The target is a bacterial YcfA family protein: MLLSCLFRKNSFKGINIWETLQNLSIDPMKVKEIISIIEDDGWYLVRIRGSHRQYKHLTKVGLVTIPGKLSDDLAPGTLNNILKQSGLK

The starting binder is a nanobody, numbered sequentially along its chain: QVQLVESGGGLVQAGGSLRLSCAASGITLSDYTNAWYRQDPGKQRALVARIKLSGATDYDDSVKGRFTISRDNAKNTVHLQMNSLKPEDTAVYYCNALDLDTDEHYWGQGTQVTVSS

A model of the two together, with the target as the first chain:
């Protein structure tokens, strides 16, 4: 059950999100890297307000908001929210 | 100082090809969203092609299948391969880099493309 849920999330998007999450304990993900991940999933930038970027998707509902500078380390809680918003979690 | 310099424009017959190049200094293009825009007299600049941080690309419907945007990270250049050119492709083409931290656009001075029938 748990493995099939993980496999389904990873195989559809071509992104190995679970390998990415494992690497966070050793080498934190940069803001630039999560932007690349959602861009590969088909999200596109619609506006930047302050330090917050807002993304839309052609077929997925809602917005993904990515805060922080490109070179910043992404806090685990913020990463979790972005993955949830983008449907990659 | 950020500088974008376009080259490769010119006069070409319909059905021909051109390759536009944009060389950047003062920034690393792979840290930016890069794009080619075109401008017709009296109109706003319109997006032609975009290459994102990931390398994923977008195109205006009128150029899909004819134009290809690419980026050479080693040379810090972005290119637009323009095939099967039509007279309606005649415009000034601009290289653009979008700073995703600041929402600032950097522009080149533009290169003229003229397609004769």
């Amino acid at each position: 059950m748990l493995l099939s849920c993980l496999f389904r999330k990873n195989s559809f998007k071509g992104i190995n999100i679970w390998e990415t999450l494992q690497n966070l304990s050793i080498d934190p993900m940069k803001v630039k890297e999560i932007i690349s991940i959602i861009e590969d999933d088909g999200w596109y930038l619609v506006r930047i307000r302050g330090s917050h970027r807002q993304y839309k998707h052609l077929t997925k509902v809602g917005l993904v908001t990515i805060p922080g500078k490109l070179s910043d380390d992404l806090a685990p809680g913020t990463l979790n929210n972005i993955l949830k918003q983008s449907g990659l979690k | 100082q950020v500088q974008l310099v376009e080259s490769g424009g010119g006069l070409v017959q319909a059905g021909g090809s051109l390759r536009l190049s944009c060389a950047a200094s003062g920034i690393t293009l792979s840290d930016y969203t890069n794009a080619w825009y075109r401008q017709d007299p009296g109109k706003q600049r319109a997006l032609v092609a975009r290459i994102k941080l990931s390398g994923a690309t977008d195109y205006d419907d009128s150029v899909k299948g004819r134009f290809t945007i690419s980026r050479d990270n080693a040379k810090n250049t972005v290119h637009l391969q323009m095939n099967s050119l039509k007279p309606e492709d005649t415009a000034v083409y601009y290289c653009n880099a979008l700073d995703l931290d600041t929402d600032e656009h950097y522009w080149g001075q533009g290169t003229q493309v003229t397609v004769s029938s």

All structures and outcomes below come from a predictive model rather than measurement, and real binding may differ.

Round 1 puts valine in place of the binder's Lys52, in CDR2, and the variant scores below the starting design. The model places neither nanobody reliably on the target, so contacts cannot explain the difference. The starting sequence remains the working design.

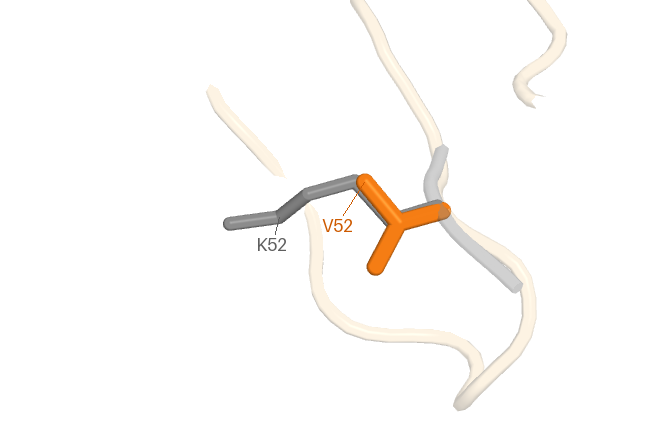
Valine in place of Lys52, with the old binder overlaid on the new pose and no target residue near enough to draw; close-ups show old side chains in gray, new ones in orange and target residues in blue. These views use one predicted model apiece and draw its polar contacts as dashes; the description keeps to bonds found in a majority of the models.

Round 2 puts phenylalanine in place of Leu100, in CDR3. This variant also underperforms the starting design in silico. Its position on the target stays uncertain, leaving no structural explanation, and leucine is retained.

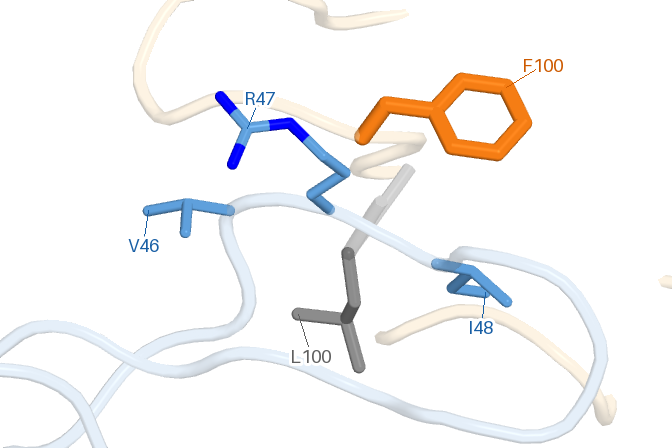
Phenylalanine in place of Leu100, with target Val46, Arg47 and Ile48, the old binder overlaid on the new pose.

Round 3 combines asparagine in place of Ala56 (CDR2) with histidine in place of Leu98 (CDR3). Predicted affinity increases greatly, and a credible complex appears for the first time. The amide of Asn56 makes a hydrogen bond to Asp40 on a target helix, which alanine's methyl group could not do, while His98 grazes the target's strand residues Leu45 and Ile48. This round cannot divide the credit between the mutations. Both enter the working design.

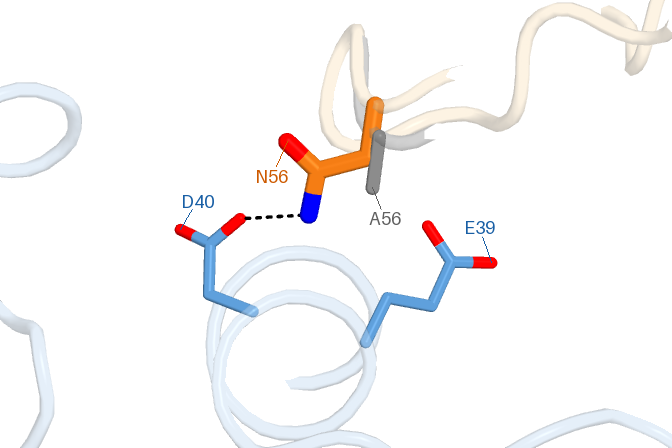
Asparagine in place of Ala56, with target Glu39 and Asp40.

Round 4 tests arginine in place of Leu53, in CDR2, and scores far below the working design. Leu53 rests against target Lys32, Ile35 and Leu70, and its backbone hydrogen-bonds to target Glu39. With arginine, the model loses track of the binding mode. A positive charge probably suits neither this largely nonpolar patch nor the neighboring lysine, and leucine stays.

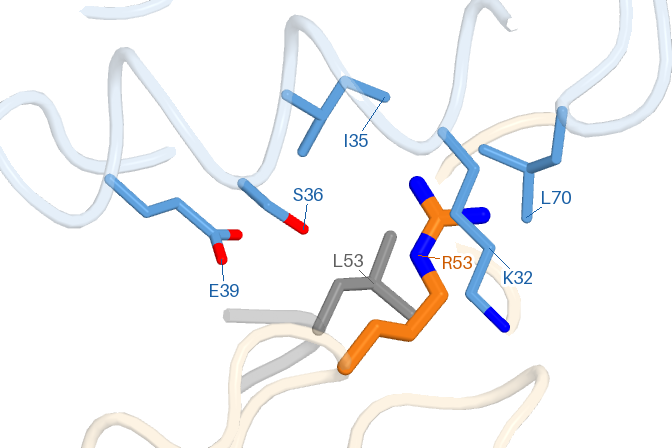
Arginine in place of Leu53, overlaid on the earlier pose, with target Lys32, Ile35, Ser36, Glu39 and Leu70.

Round 5 introduces glutamate in place of Gly55, in CDR2, and predicted affinity is essentially unchanged. Neither residue keeps a consistent contact with the target, which may be why the added charge is tolerated. The mutation is not carried forward.

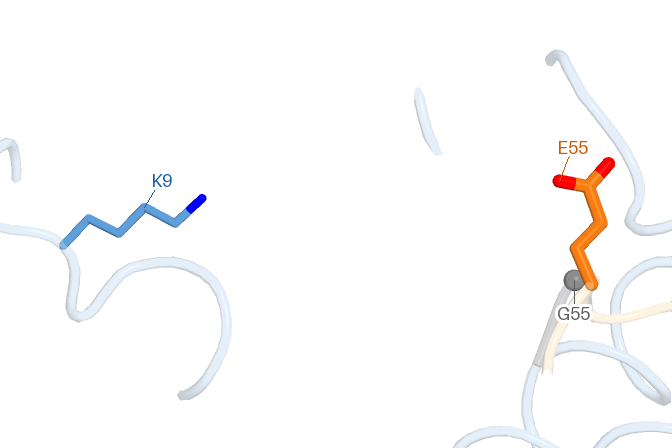
Glutamate in place of Gly55, with target Lys9.

Round 6 alters CDR1, with asparagine in place of Ser30 and leucine in place of Asp31. The variant is inferior by the score. In the working design, both positions engage target Lys32, Ser30 through a backbone hydrogen bond and Asp31 through a salt bridge. Asn30 has no lasting contact, and the uncharged Leu31 only brushes target Lys32 and Leu70. The binder's Leu100 also loses contact with Leu70. Releasing the lysine plausibly explains the decline, though the two mutations are not separated, and neither is kept.

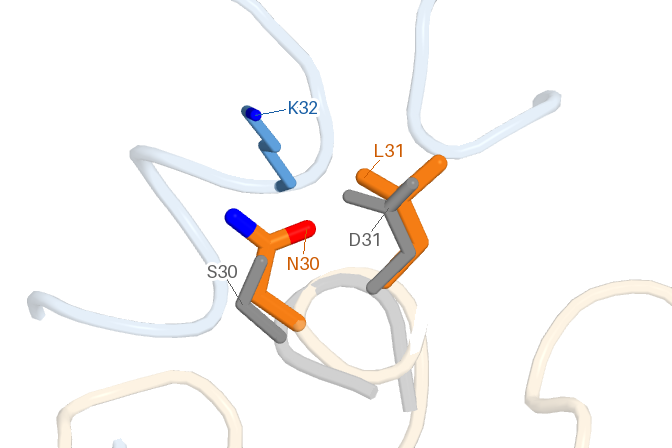
Asparagine in place of Ser30 and leucine in place of Asp31, with target Lys32.

Round 7 puts tyrosine in place of Leu53, giving a nanobody that is less likely to bind, by the model. Tyrosine preserves the contacts with target Lys32, Ile35 and Leu70 and the backbone hydrogen bond to Glu39. However, the salt bridge between binder Asp31 and target Lys32 disappears. The larger ring may fit only by disturbing that neighboring pair. Leucine is retained.

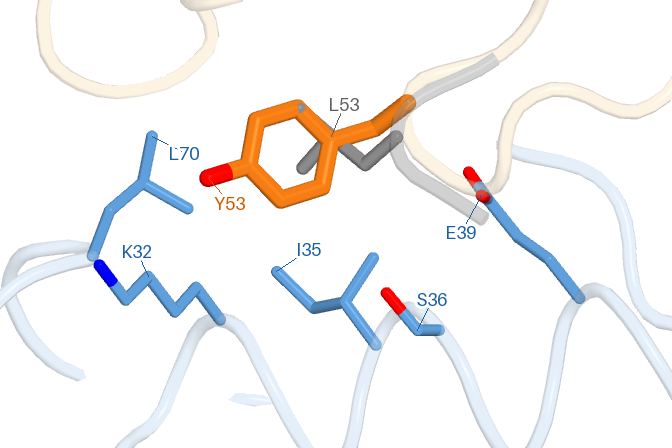
Tyrosine in place of Leu53, with target Lys32, Ile35, Ser36, Glu39 and Leu70.

Round 8 pairs glutamate in place of Ser30 with glutamate in place of Asp103, in CDR3. Predicted affinity decreases sharply. Ser30 had offered its backbone to target Lys32, and Asp103 had lain against target Ile48, but the variant has no dependable orientation. Either longer side chain could be responsible, even though the change at 103 preserves the charge. Both are discarded.

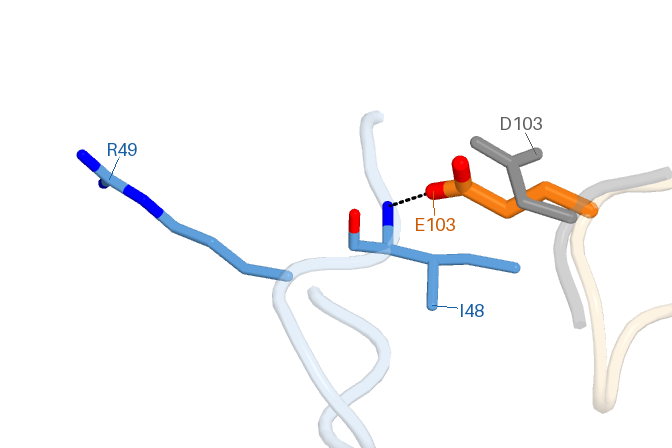
Glutamate in place of Asp103, with target Ile48 and Arg49.

Round 9 uses asparagine in place of Leu53 and methionine in place of Asp103, and it underperforms the working design by a wide margin in silico. No convincing complex remains. Asparagine brings a polar amide to the patch around target Ile35, while methionine replaces a short acid beside target Ile48 with a long nonpolar chain. The first fits the idea that position 53 prefers hydrocarbon, but either could cause the loss, and neither is adopted.

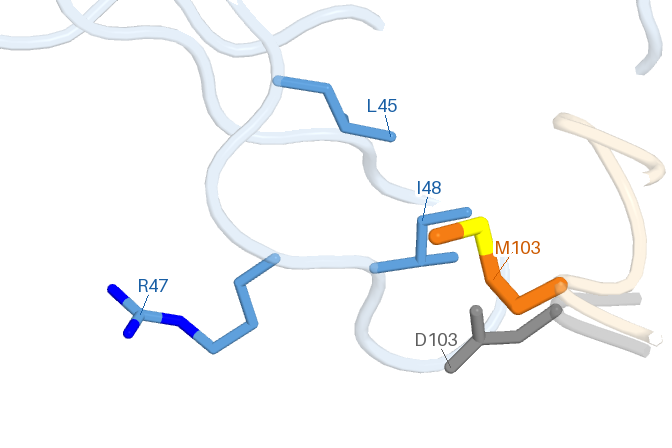
Methionine in place of Asp103, overlaid on the earlier pose, with target Leu45, Arg47 and Ile48.

Round 10 places isoleucine in place of Leu53, and the result is superior by the score. Ile53 keeps the contacts with target Lys32 and Ile35 and the backbone hydrogen bond to Glu39. Neither it nor binder Leu100 now reaches target Leu70, but binder Asn56 gains a hydrogen bond to the backbone of Glu39. Branching closer to the main chain may seat CDR2 more snugly on the helix while keeping the position nonpolar. Ile53 joins the working design.

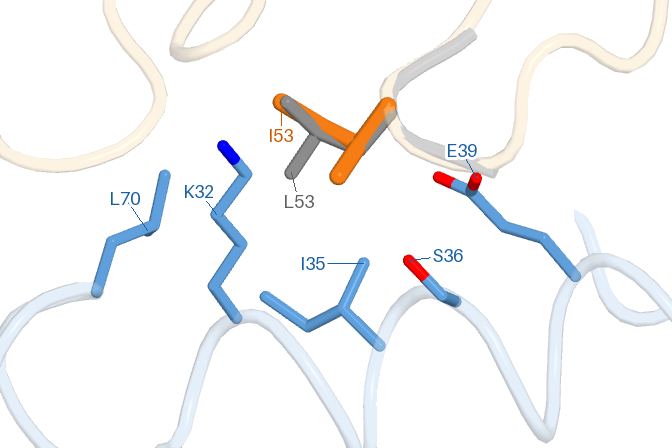
Isoleucine in place of Leu53, with target Lys32, Ile35, Ser36, Glu39 and Leu70.

Round 11 combines asparagine in place of Lys52 with glutamate in place of Leu100. The variant is much less likely to bind, by the model, which cannot settle on an arrangement. Lys52 had leaned on target Glu39, and Leu100 had covered target Ile48 while its backbone hydrogen-bonded to target Arg53. Both replacements offer less hydrocarbon surface, and glutamate brings a charge to a nonpolar contact, so either might be at fault. The working design stands.

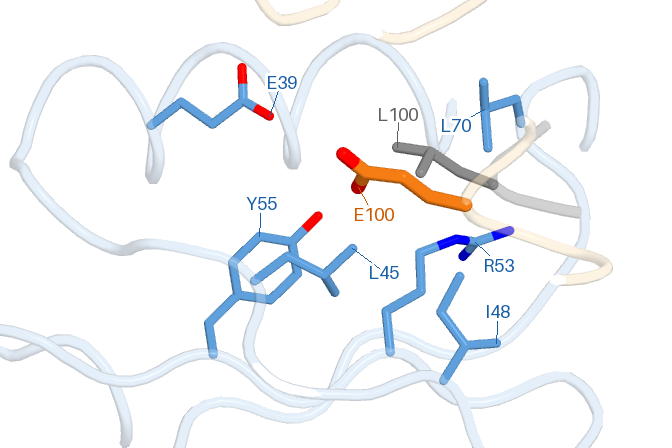
Glutamate in place of Leu100, overlaid on the earlier pose, with target Glu39, Leu45, Ile48, Arg53, Tyr55 and Leu70.

Round 12 returns to valine in place of Lys52, now in the current working design, and predicted affinity decreases steeply. The lysine had lain alongside target Glu39 without forming a salt bridge, whereas the valine variant cannot be positioned with any certainty. Valine may be too short to supply that contact, or its early branching may strain the loop. It is again rejected.

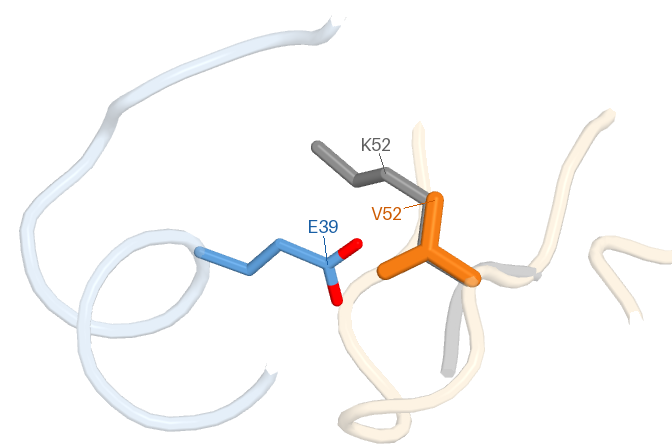
Valine in place of Lys52, overlaid on the earlier pose, with target Glu39.

Round 13 puts glycine in place of Ser54 (CDR2) and alanine in place of Leu100. It scores far below the working design, and the complex is no longer well defined. Ser54 had touched target Ser36 and Glu39, hydrogen-bonding to the glutamate through both backbone and side chain. Glycine lacks that hydroxyl, and alanine removes most of the side chain that covered target Ile48. Both loops probably lose support, in unknown proportions, and neither mutation is kept.

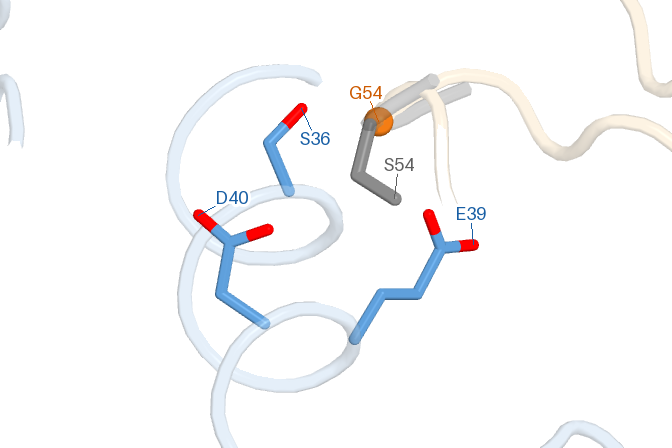
Glycine in place of Ser54, overlaid on the earlier pose, with target Ser36, Glu39 and Asp40.

Round 14 restores leucine in place of His98, and the reversion is markedly inferior by the score. The model cannot place the nanobody reliably even though Asn56 is still present, so histidine matters in its own right. Its faint contacts with target Leu45 and Ile48 do not explain so large an effect; it may instead help shape CDR3. His98 stays.

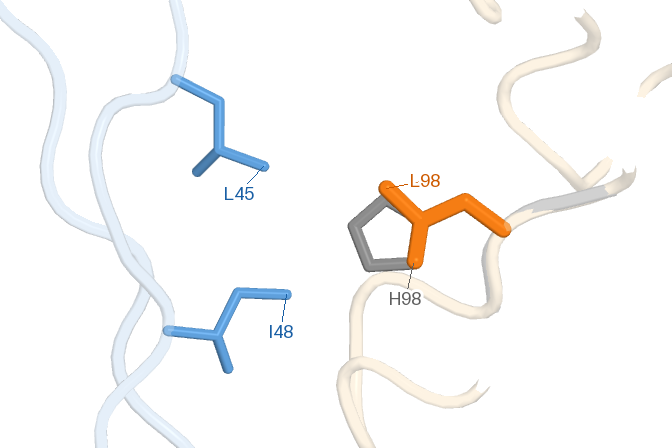
Leucine in place of His98, overlaid on the earlier pose, with target Leu45 and Ile48.

Round 15 tests leucine in place of Lys52, which outperforms the working design in silico. Leucine lies against target Glu39 just as lysine did, so a positive charge is dispensable even beside this acid. Together with the valine result, this suggests that the position needs hydrocarbon with enough reach, although the contacts alone do not explain leucine's advantage over lysine. Leu52 is carried forward.

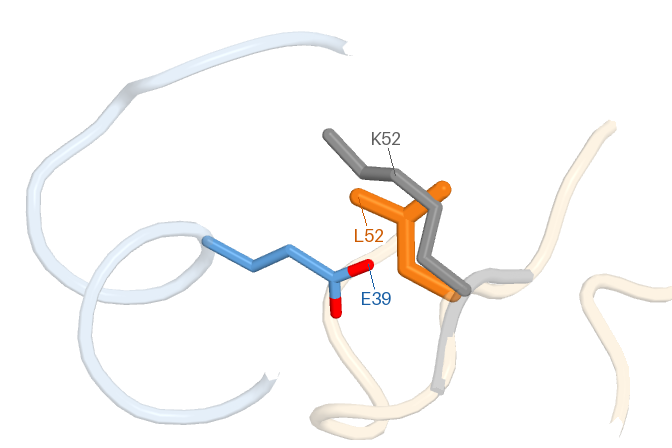
Leucine in place of Lys52, with target Glu39.

Round 16 changes CDR3, with histidine in place of Asp99 and phenylalanine in place of Asp103. Predicted affinity decreases substantially, and the binding mode becomes uncertain. Asp99 had only skimmed target Ile48, while Asp103 had rested against it. Exchanging two small acids for rings may crowd the site or reshape the loop, but the individual effects are unresolved. Both aspartates remain.

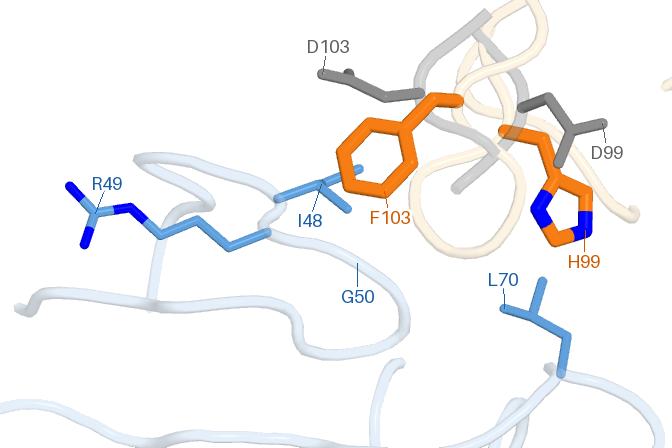
Histidine in place of Asp99 and phenylalanine in place of Asp103, overlaid on the earlier pose, with target Ile48, Arg49, Gly50 and Leu70.

The best design overall is that of round 15, carrying Leu52, Ile53, Asn56 and His98. It scores far above the starting nanobody, although its predicted interface is only moderately certain.

Its sequence is: QVQLVESGGGLVQAGGSLRLSCAASGITLSDYTNAWYRQDPGKQRALVARILISGNTDYDDSVKGRFTISRDNAKNTVHLQMNSLKPEDTAVYYCNAHDLDTDEHYWGQGTQVTVSS

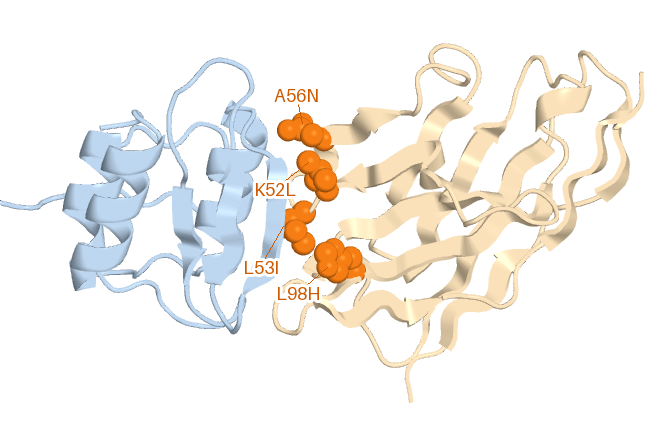
The final complex, with the target in pale blue, the binder in pale orange and the side chains that differ from the start as orange spheres.

The predictions favor a binder that holds the target's helix with CDR1 and CDR2, and its strands and a nearby loop with CDR3. At the helix, binder Ser30 and the acidic Asp31 engage target Lys32. Medium-sized aliphatic side chains do best at binder positions 52 and 53, with leucine against target Glu39 and isoleucine against Lys32 and Ile35. Small polar side chains supply hydrogen bonds, from binder Ser54 to Glu39 and from Asn56 to Asp40 and the Glu39 backbone.

In CDR3, the model favors histidine at 98, with Leu100 and Asp103 against target Ile48. Binder Asp101, never varied, forms a salt bridge with target Arg53, contacts Lys69 and Leu70, and hydrogen-bonds to the Leu70 backbone.

The predictions disfavor valine at 52, arginine or tyrosine at 53, and leucine at 98. Replacing Ser30, Asp31, Ser54, Asp99 or Asp103, or making Leu100 smaller or acidic, also looks unfavorable, though that evidence comes only from paired mutations.